The target is the ribosome-recycling factor from Buchnera aphidicola, and the binder is a minibinder of 65 residues.

Target sequence: MINYAKNYATKKMIFCIDCFKKKVDLIRAGVANISLIENIKIECYGKKVFLNKISRIIVHNNRTLKINLFDKSLKNNVINSISKSNIGLTSYEQNNNIFVSVPFLTKEKRIQLIKFVYKEGENAKIDIRIIRRDINTKFNNMYLDKKINKDDKYRIEKIVQNITNDFIKNIDCILTSKKFDLENS

Starting design: SEEELFEKLIKLFDKAKKKFRKFMESDDDEDDDKVVKLYEKFKGIDKNKSLEANIELLEEILKEN

Modelled complex:
């Protein structure tokens, strides 16, 4: 019964924290990432082709991507397509390679993103606490139906509280790490 | 714009979370299978994908019953 309750609570809460993690991870902190540009469609050979199909893309440094085109004649097509994508990236050519720079976050945008991240963190904590309440109700009903005794109910409630606290601490760790990333962008 | 796509992405996350929570509150065994299926698809959402790709995946998740 105790292991069942532990696995049941973890199963219910894991989606909540994974949703929060994925939202926070999608917030760009001004770091160059191949995913920023790999799916930009380039007009070439009479059709539109993904950038990663006609080039080799690598991270040059923290704020810069390097694009090495298989076909160098497509240089201007690629530069134009990046400019038209409205992603806010700048590109330039050097030594037959295309370099794409990620701009620094403005102070206003940084503050906005930190506020959003902490609001999402609070929403995730609220959801975790609602799940705890619903789980405690489930096992209280099992006690009332005589499926578990009173001692088992209290042991289960303690375990569920400890799991809840662990998920809340994990949310706090994610918030602190992302705030640091956003402040150093 | 990136801001418009991100706002759409957040709305879709909220819808998927609500759908997932609805199935998790059900005692129906059929809803438990839907929870597992939705969660497995949700694992495909990845920061290394474009916002458009992640939006398409969330839209696919929301279309399933």
């Amino acid at each position: 019964m105790i292991n069942y309750a532990k696995n049941y609570a973890t199963k219910k809460m894991i989606f909540c924290i994974d949703c929060f993690k994925k939202k926070v991870d999608l917030i760009r902190a001004g770091v160059a990432n191949i995913s920023l540009i790999e799916n930009i469609k380039i007009e070439c050979y009479g059709k539109k082709v993904f950038l990663n199909k006609i080039s080799r893309i690598i991270v040059h440094n923290n704020r810069t991507l390097k694009i090495n085109l298989f076909d160098k004649s497509l240089k201007n097509n690629v530069i134009n397509s990046i400019s038209k994508s409205n992603i806010g990236l700048t590109s330039y050519e050097q030594n037959n390679n295309i370099f794409v720079s990620v701009p620094f976050l403005t102070k206003e945008k940084r503050i906005q993103l930190i506020k959003f991240v902490y609001k999402e963190g609070e929403n995730a904590k609220i959801d975790i606490r609602i799940i705890r309440r619903d789980i405690n109700t489930k096992f209280n009903n099992m006690y009332l139906d005589k499926k578990i005794n009173k001692d088992d109910k209290y042991r289960i409630e303690k375990i569920v509280q400890n799991i809840t606290n662990d998920f809340i601490k994990n949310i706090d760790c994610i918030l602190t790490s992302k705030k640091f990333d956003l402040e150093n962008s | 714009s990136e801001e418009e796509l991100f706002e759409k992405l957040i709305k879709l996350f909220d819808k998927a979370k609500k759908k997932f929570r609805k199935f998790m509150e059900s005692d129906d065994d059929e809803d438990d299978d839907k929870v597992v299926k939705l969660y497995e698809k949700f694992k495909g959402i990845d920061k290394n994908k474009s916002l458009e790709a992640n939006i398409e995946l969330l839209e696919e998740i929301l279309k399933e019953n």

Every structure and every effect on binding described here is a computer prediction, not a laboratory measurement.

The first design carries two mutations in helix 2 of the binder, Y39F and F42L, and it ranks worse than the starting design. In the starting design, Y39 lies against the target's F15 and hydrogen-bonds to its D18, while F42 covers F15, C19 and K22. F39 still touches F15 and D18 but has no hydroxyl for the hydrogen bond, and L42 reaches only F15. The likely reason is this combined loss of a polar contact and of aromatic surface, though the pair does not show which matters more. The starting design remains the working design.

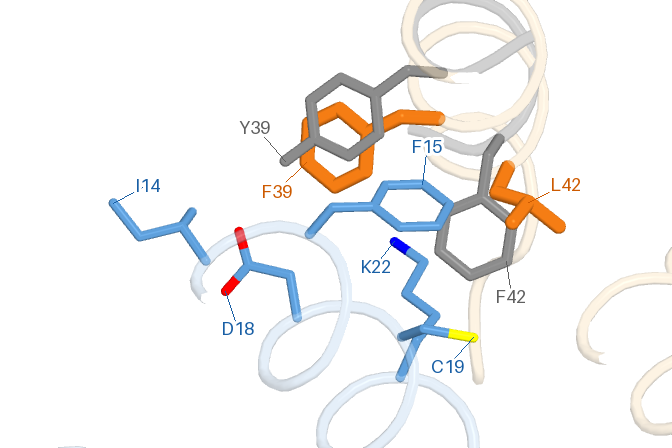
Close-up of Y39F and F42L, with the old side chains in gray, the new ones in orange and the target's I14, F15, D18, C19 and K22 in blue. The close-ups each come from a single predicted structure, whose polar contacts are dashed; the text counts only contacts that most of the models share.

Next come F20K, in helix 1, and N48D, in a loop. Together they score far below the working design, which stays unchanged. F20 rests against the target's F15, whereas N48 has no lasting contact with the target. With both mutations, the model no longer places the binder reliably, so the new contacts cannot be read. A plausible cause is that K20 puts a charge where a nonpolar side chain met an aromatic ring, but N48D is not ruled out as a contributor.

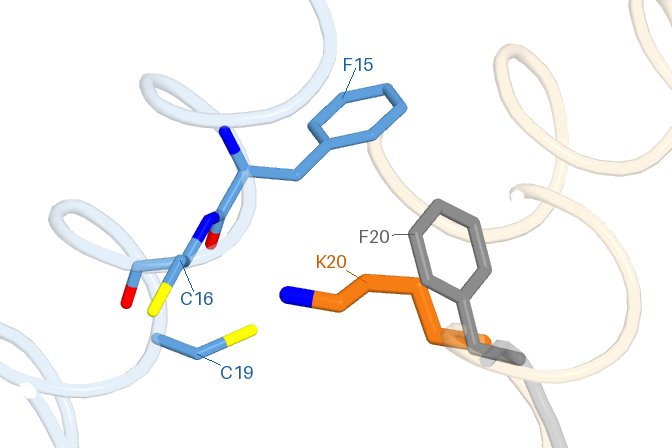
Close-up of F20K, with the target's F15, C16 and C19.

Y39R, in helix 2, is then paired with S50L, in a loop, and the design is predicted to bind much worse. The working design is kept. Its Y39 combines contact with F15 and a hydrogen bond to D18; its S50 only grazes the target's S35. The mutated binder has no dependable predicted placement. Arginine lacks the aromatic ring that tyrosine offers F15, which may explain much of the drop, although S50L was not tested apart from it.

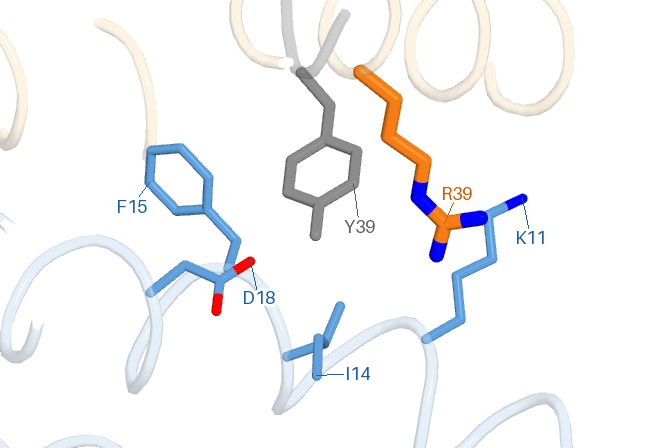
Close-up of Y39R, laid onto the earlier design's pose, with the target's K11, I14, F15 and D18.

E3L, near the start of helix 1, is made alone, and it ranks worse. The working design therefore keeps E3, which forms a salt bridge with the target's K109. L3 has no lasting contact with the target. Leucine carries no charge to pair with a lysine, so the lost salt bridge is the probable reason.

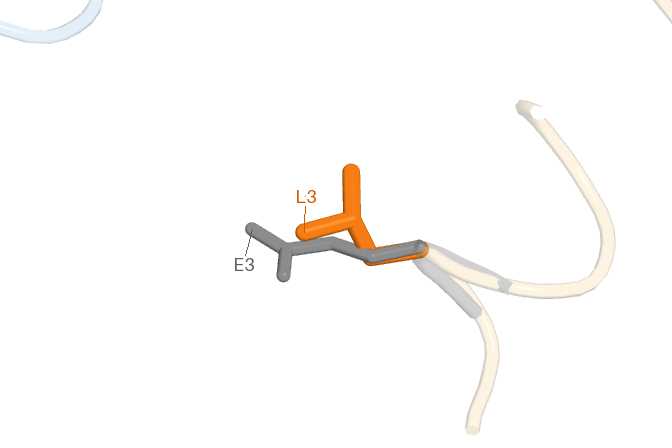
Close-up of E3L, with the old binder laid onto the new pose; no target residue is close enough to be drawn.

R21H, in helix 1, and K43R, in helix 2, leave the ranking about where it was, and neither is carried forward. R21 touches the target's I130 and forms a salt bridge with D134; H21 lies against I131 instead. Residue 43 has only a glancing contact with K22 as either lysine or arginine. The backbone hydrogen bond from the binder's M24 to K12 also disappears. The new contact with I131 perhaps makes up for the lost ones, but the contacts do not settle the matter.

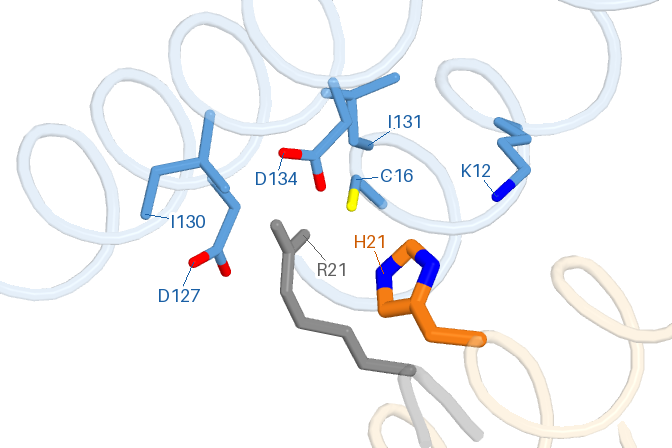
Close-up of R21H, with the target's K12, C16, D127, I130, I131 and D134.

F13K, a single mutation in the middle of helix 1, is predicted to diminish binding severely, and the working design keeps F13. That phenylalanine touches C19, K22, K23 and L26 of the target. With K13, the binder has no trustworthy placement. The likely problem is charge: a lysine here replaces a nonpolar ring and faces two lysines of the target.

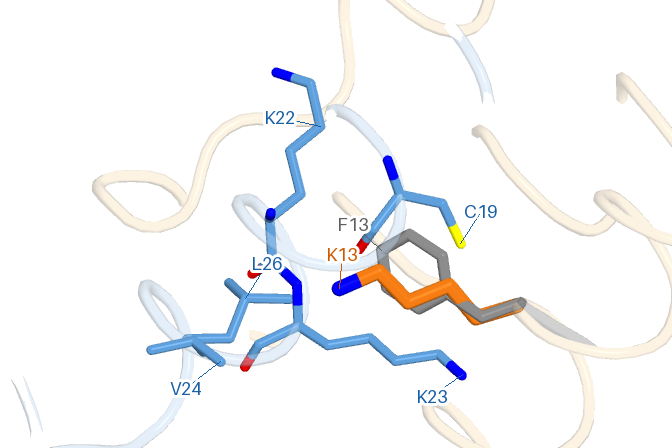
Close-up of F13K, laid onto the earlier design's pose, with the target's C19, K22, K23, V24 and L26.

F42N, in helix 2, and K49H, in a loop, are tried together and score far below the working design, so both are dropped. F42 covers F15, C19 and K22, while the side chain of K49 makes no lasting contact. The mutated design again lacks a reliable predicted interface. Asparagine is smaller and more polar than phenylalanine, and so probably a poor substitute against F15 and C19, but the share due to K49H is unknown.

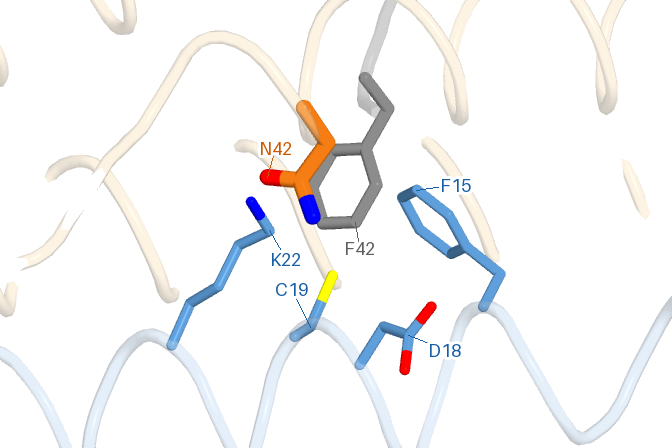
Close-up of F42N, with the target's F15, D18, C19 and K22.

K17A, in helix 1, is made alone and ranks better, so A17 enters the working design. K17 touches F15 and forms a salt bridge with D127; A17 only brushes F15 and C19. The binder shifts in its predicted pose, and its R21 now pairs with D127 instead of D134, while M24 loses its contacts with K12. R21 may stand in for the lost lysine at D127, but the contacts alone do not explain why the design improves.

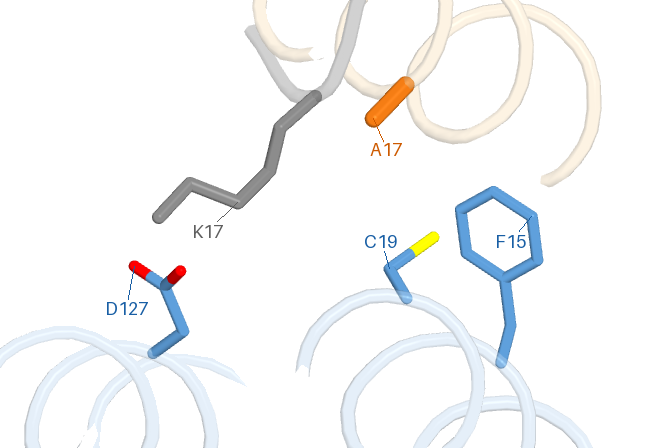
Close-up of K17A, with the target's F15, C19 and D127.

I10M, in helix 1, joins K47P, in a loop, and the result is level with the working design, which stays as it is. I10 touches K23 and F116, and M10 adds L26. K47 lies against D25, and P47 also adds L26. Y39 regains its hydrogen bond to D18, but M24 loses its contact with K11. These gains do not show up in the ranking, and the contacts do not say why.

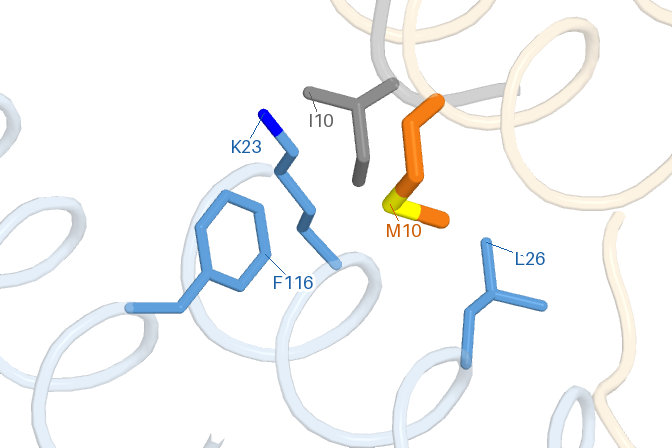
Close-up of I10M, with the target's K23, L26 and F116.

F20M, in helix 1, and V35L, in helix 2, are predicted to boost binding, and both are carried forward. M20 keeps the contact with F15 that F20 had, and residue 35 has no lasting contact with the target before or after. M24 moves from K11 to K12. Methionine is nonpolar like phenylalanine, which would explain why the contact survives; the source of the gain is not visible in the contacts.

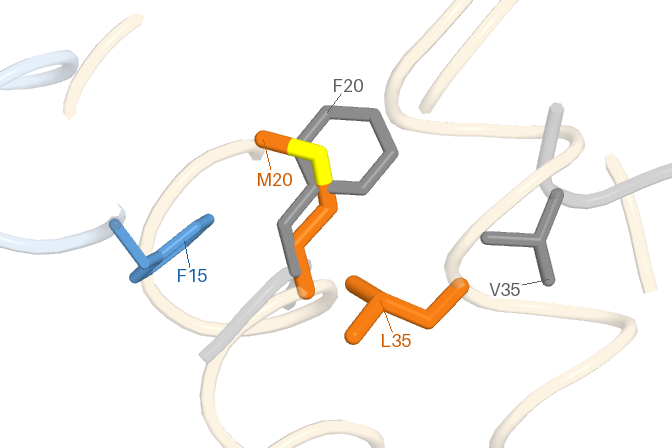
Close-up of F20M and V35L, with the target's F15.

L9D and A17L, both in helix 1, make a design that ranks far worse, and the working design keeps L9 and A17. L9 rests on the target's L26, and A17 only brushes F15 and C19. No convincing placement is predicted for the mutated binder. An aspartate facing a leucine trades a nonpolar contact for a charge, a likely cause of harm, though A17L may add to it.

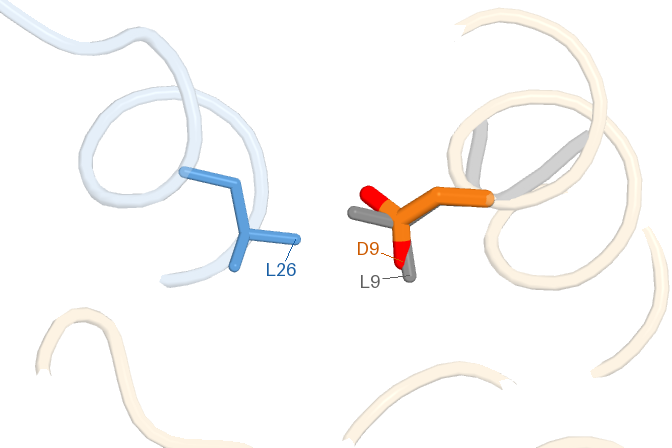
Close-up of L9D, laid onto the earlier design's pose, with the target's L26.

F13I, tested alone, is predicted to bind worse, and F13 stays. Where phenylalanine touches C19, K22, K23 and L26, I13 keeps only K23. Y39 gains a contact with D18, evidently not enough to compensate. Isoleucine is nonpolar too, so the shortfall probably comes from its smaller size and missing ring.

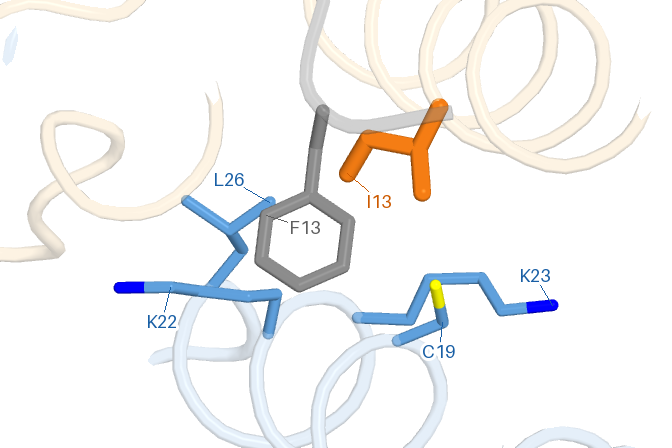
Close-up of F13I, with the target's C19, K22, K23 and L26.

I10M returns, now with E25D, near the end of helix 1. This design scores above the working design and replaces it. In the current pose I10 touches only K23, while M10 reaches K23, L26 and F116. E25 merely brushes K12, but D25 forms a salt bridge with it. Both changes add contacts, and the new pairing of opposite charges is a plausible contributor, but the two mutations are not separated.

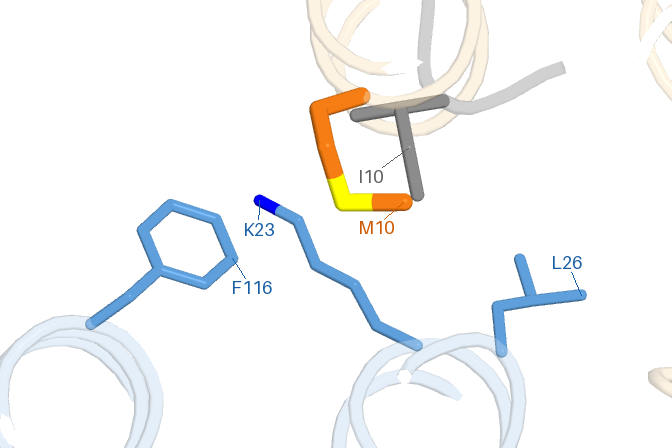
Close-up of I10M, with the target's K23, L26 and F116.

D27E, in the loop after helix 1, and L51D, at helix 3, rank better together, and the working design takes on both. D27 has no lasting contact, whereas E27 forms a salt bridge with K138. L51 only skims R28 and N86, whereas D51 forms a salt bridge with R28. Two new pairings of opposite charge probably account for the gain, in unknown proportions.

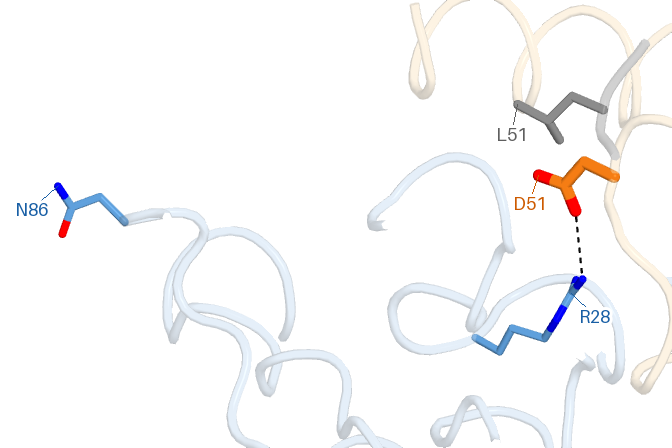
Close-up of L51D, with the target's R28 and N86.

D14E, in helix 1, and E52K, in helix 3, are predicted to diminish binding greatly, so neither is kept. D14 forms a salt bridge with K23, despite lying near the like-charged E120; E14 hardly meets K23. Residue 52 has no lasting contact in either form. The backbone hydrogen bond from K49 to R28 is also lost. The weakened pairing with K23 may contribute, but the contacts do not fully explain so large a drop.

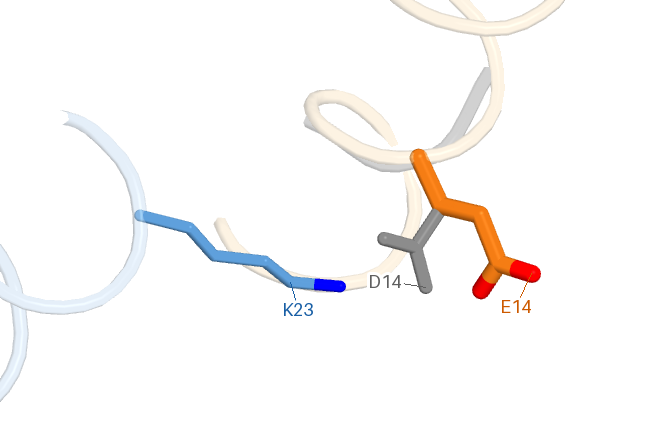
Close-up of D14E, with the target's K23.

M20S, in helix 1, and F42Y, in helix 2, also rank far worse, leaving the working design unchanged. M20 lies against F15, and F42 against C19 and K22. The mutated binder has no reliable predicted placement. Serine is small and polar, so it probably cannot replace methionine against F15; whether the hydroxyl added by F42Y also hurts is left open.

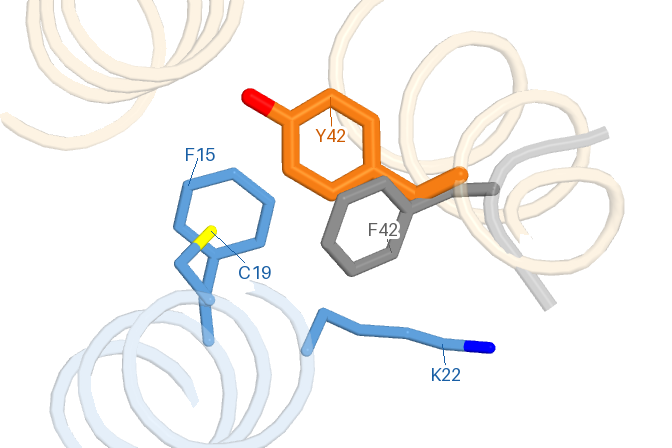
Close-up of F42Y, with the target's F15, C19 and K22.

R21G, in helix 1, and D51S, in helix 3, score below the working design, and both are set aside. R21 now has only light contacts with F15, C16, D127 and I131, and G21 retains just a trace of the one with F15. S51 loses the salt bridge with R28. F6 also loses F116, and M24 trades K12 for K11. Serine has no charge to offer R28, a probable part of the decline, but R21G may matter as well.

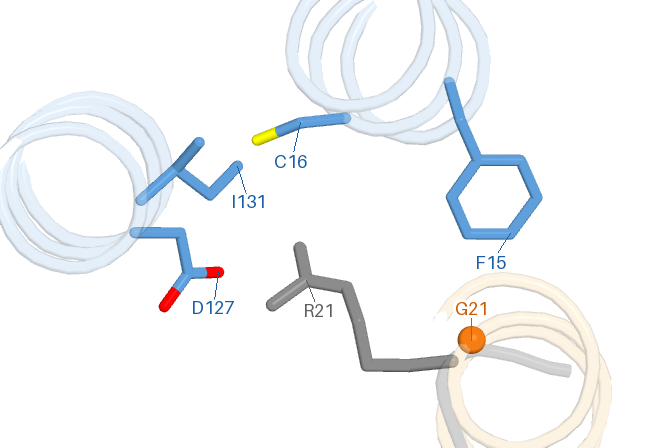
Close-up of R21G, with the target's F15, C16, D127 and I131.

The best design overall is therefore the one that gained D27E and L51D. It differs from the starting design by K17A, F20M, V35L, I10M, E25D, D27E and L51D, and it ranks far better.

Final design: SEEELFEKLMKLFDKAAKKMRKFMDSEDDEDDDKLVKLYEKFKGIDKNKSDEANIELLEEILKEN

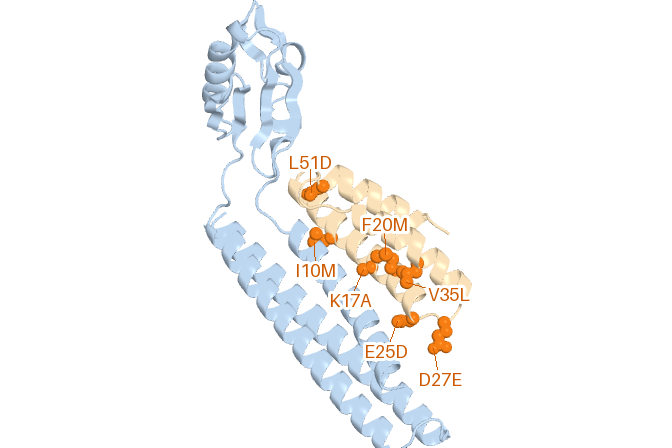
The whole final complex, with the target in pale blue, the binder in pale orange and the side chains that differ from the starting design as orange spheres.

The predictions favor a binder whose helix 1 lays a nonpolar strip along the target. Position 13 carries the clearest lesson: it wants phenylalanine over C19, K22, K23 and L26, since isoleucine alone ranks worse and lysine far worse. Position 20 seems to want a sizeable nonpolar side chain against F15; methionine serves in the best design, while lysine and serine appear only in designs that fail badly. Leucine suits position 9, beside L26. Methionine at position 10 is favored only with doubt, having ranked level in one pair and better in another.

In helix 2, Y39 offers both a ring for F15 and a hydrogen bond to D18, and F42 covers C19 and K22. Every replacement tried at either position sits in a design that ranks worse, though always beside a second mutation.

Around this strip, the target's basic residues favor acidic partners: D14 for K23, D25 for K12, E27 for K138 and D51 for R28. Length seems to matter as well as charge, since D14E accompanies a large loss, though not alone. E3 is also worth keeping, as E3L by itself ranks worse. Yet a salt bridge is not always worth its place, because K17A gives one up and still ranks better. What to avoid is a charged or small polar side chain where the binder meets F15, C19 or L26.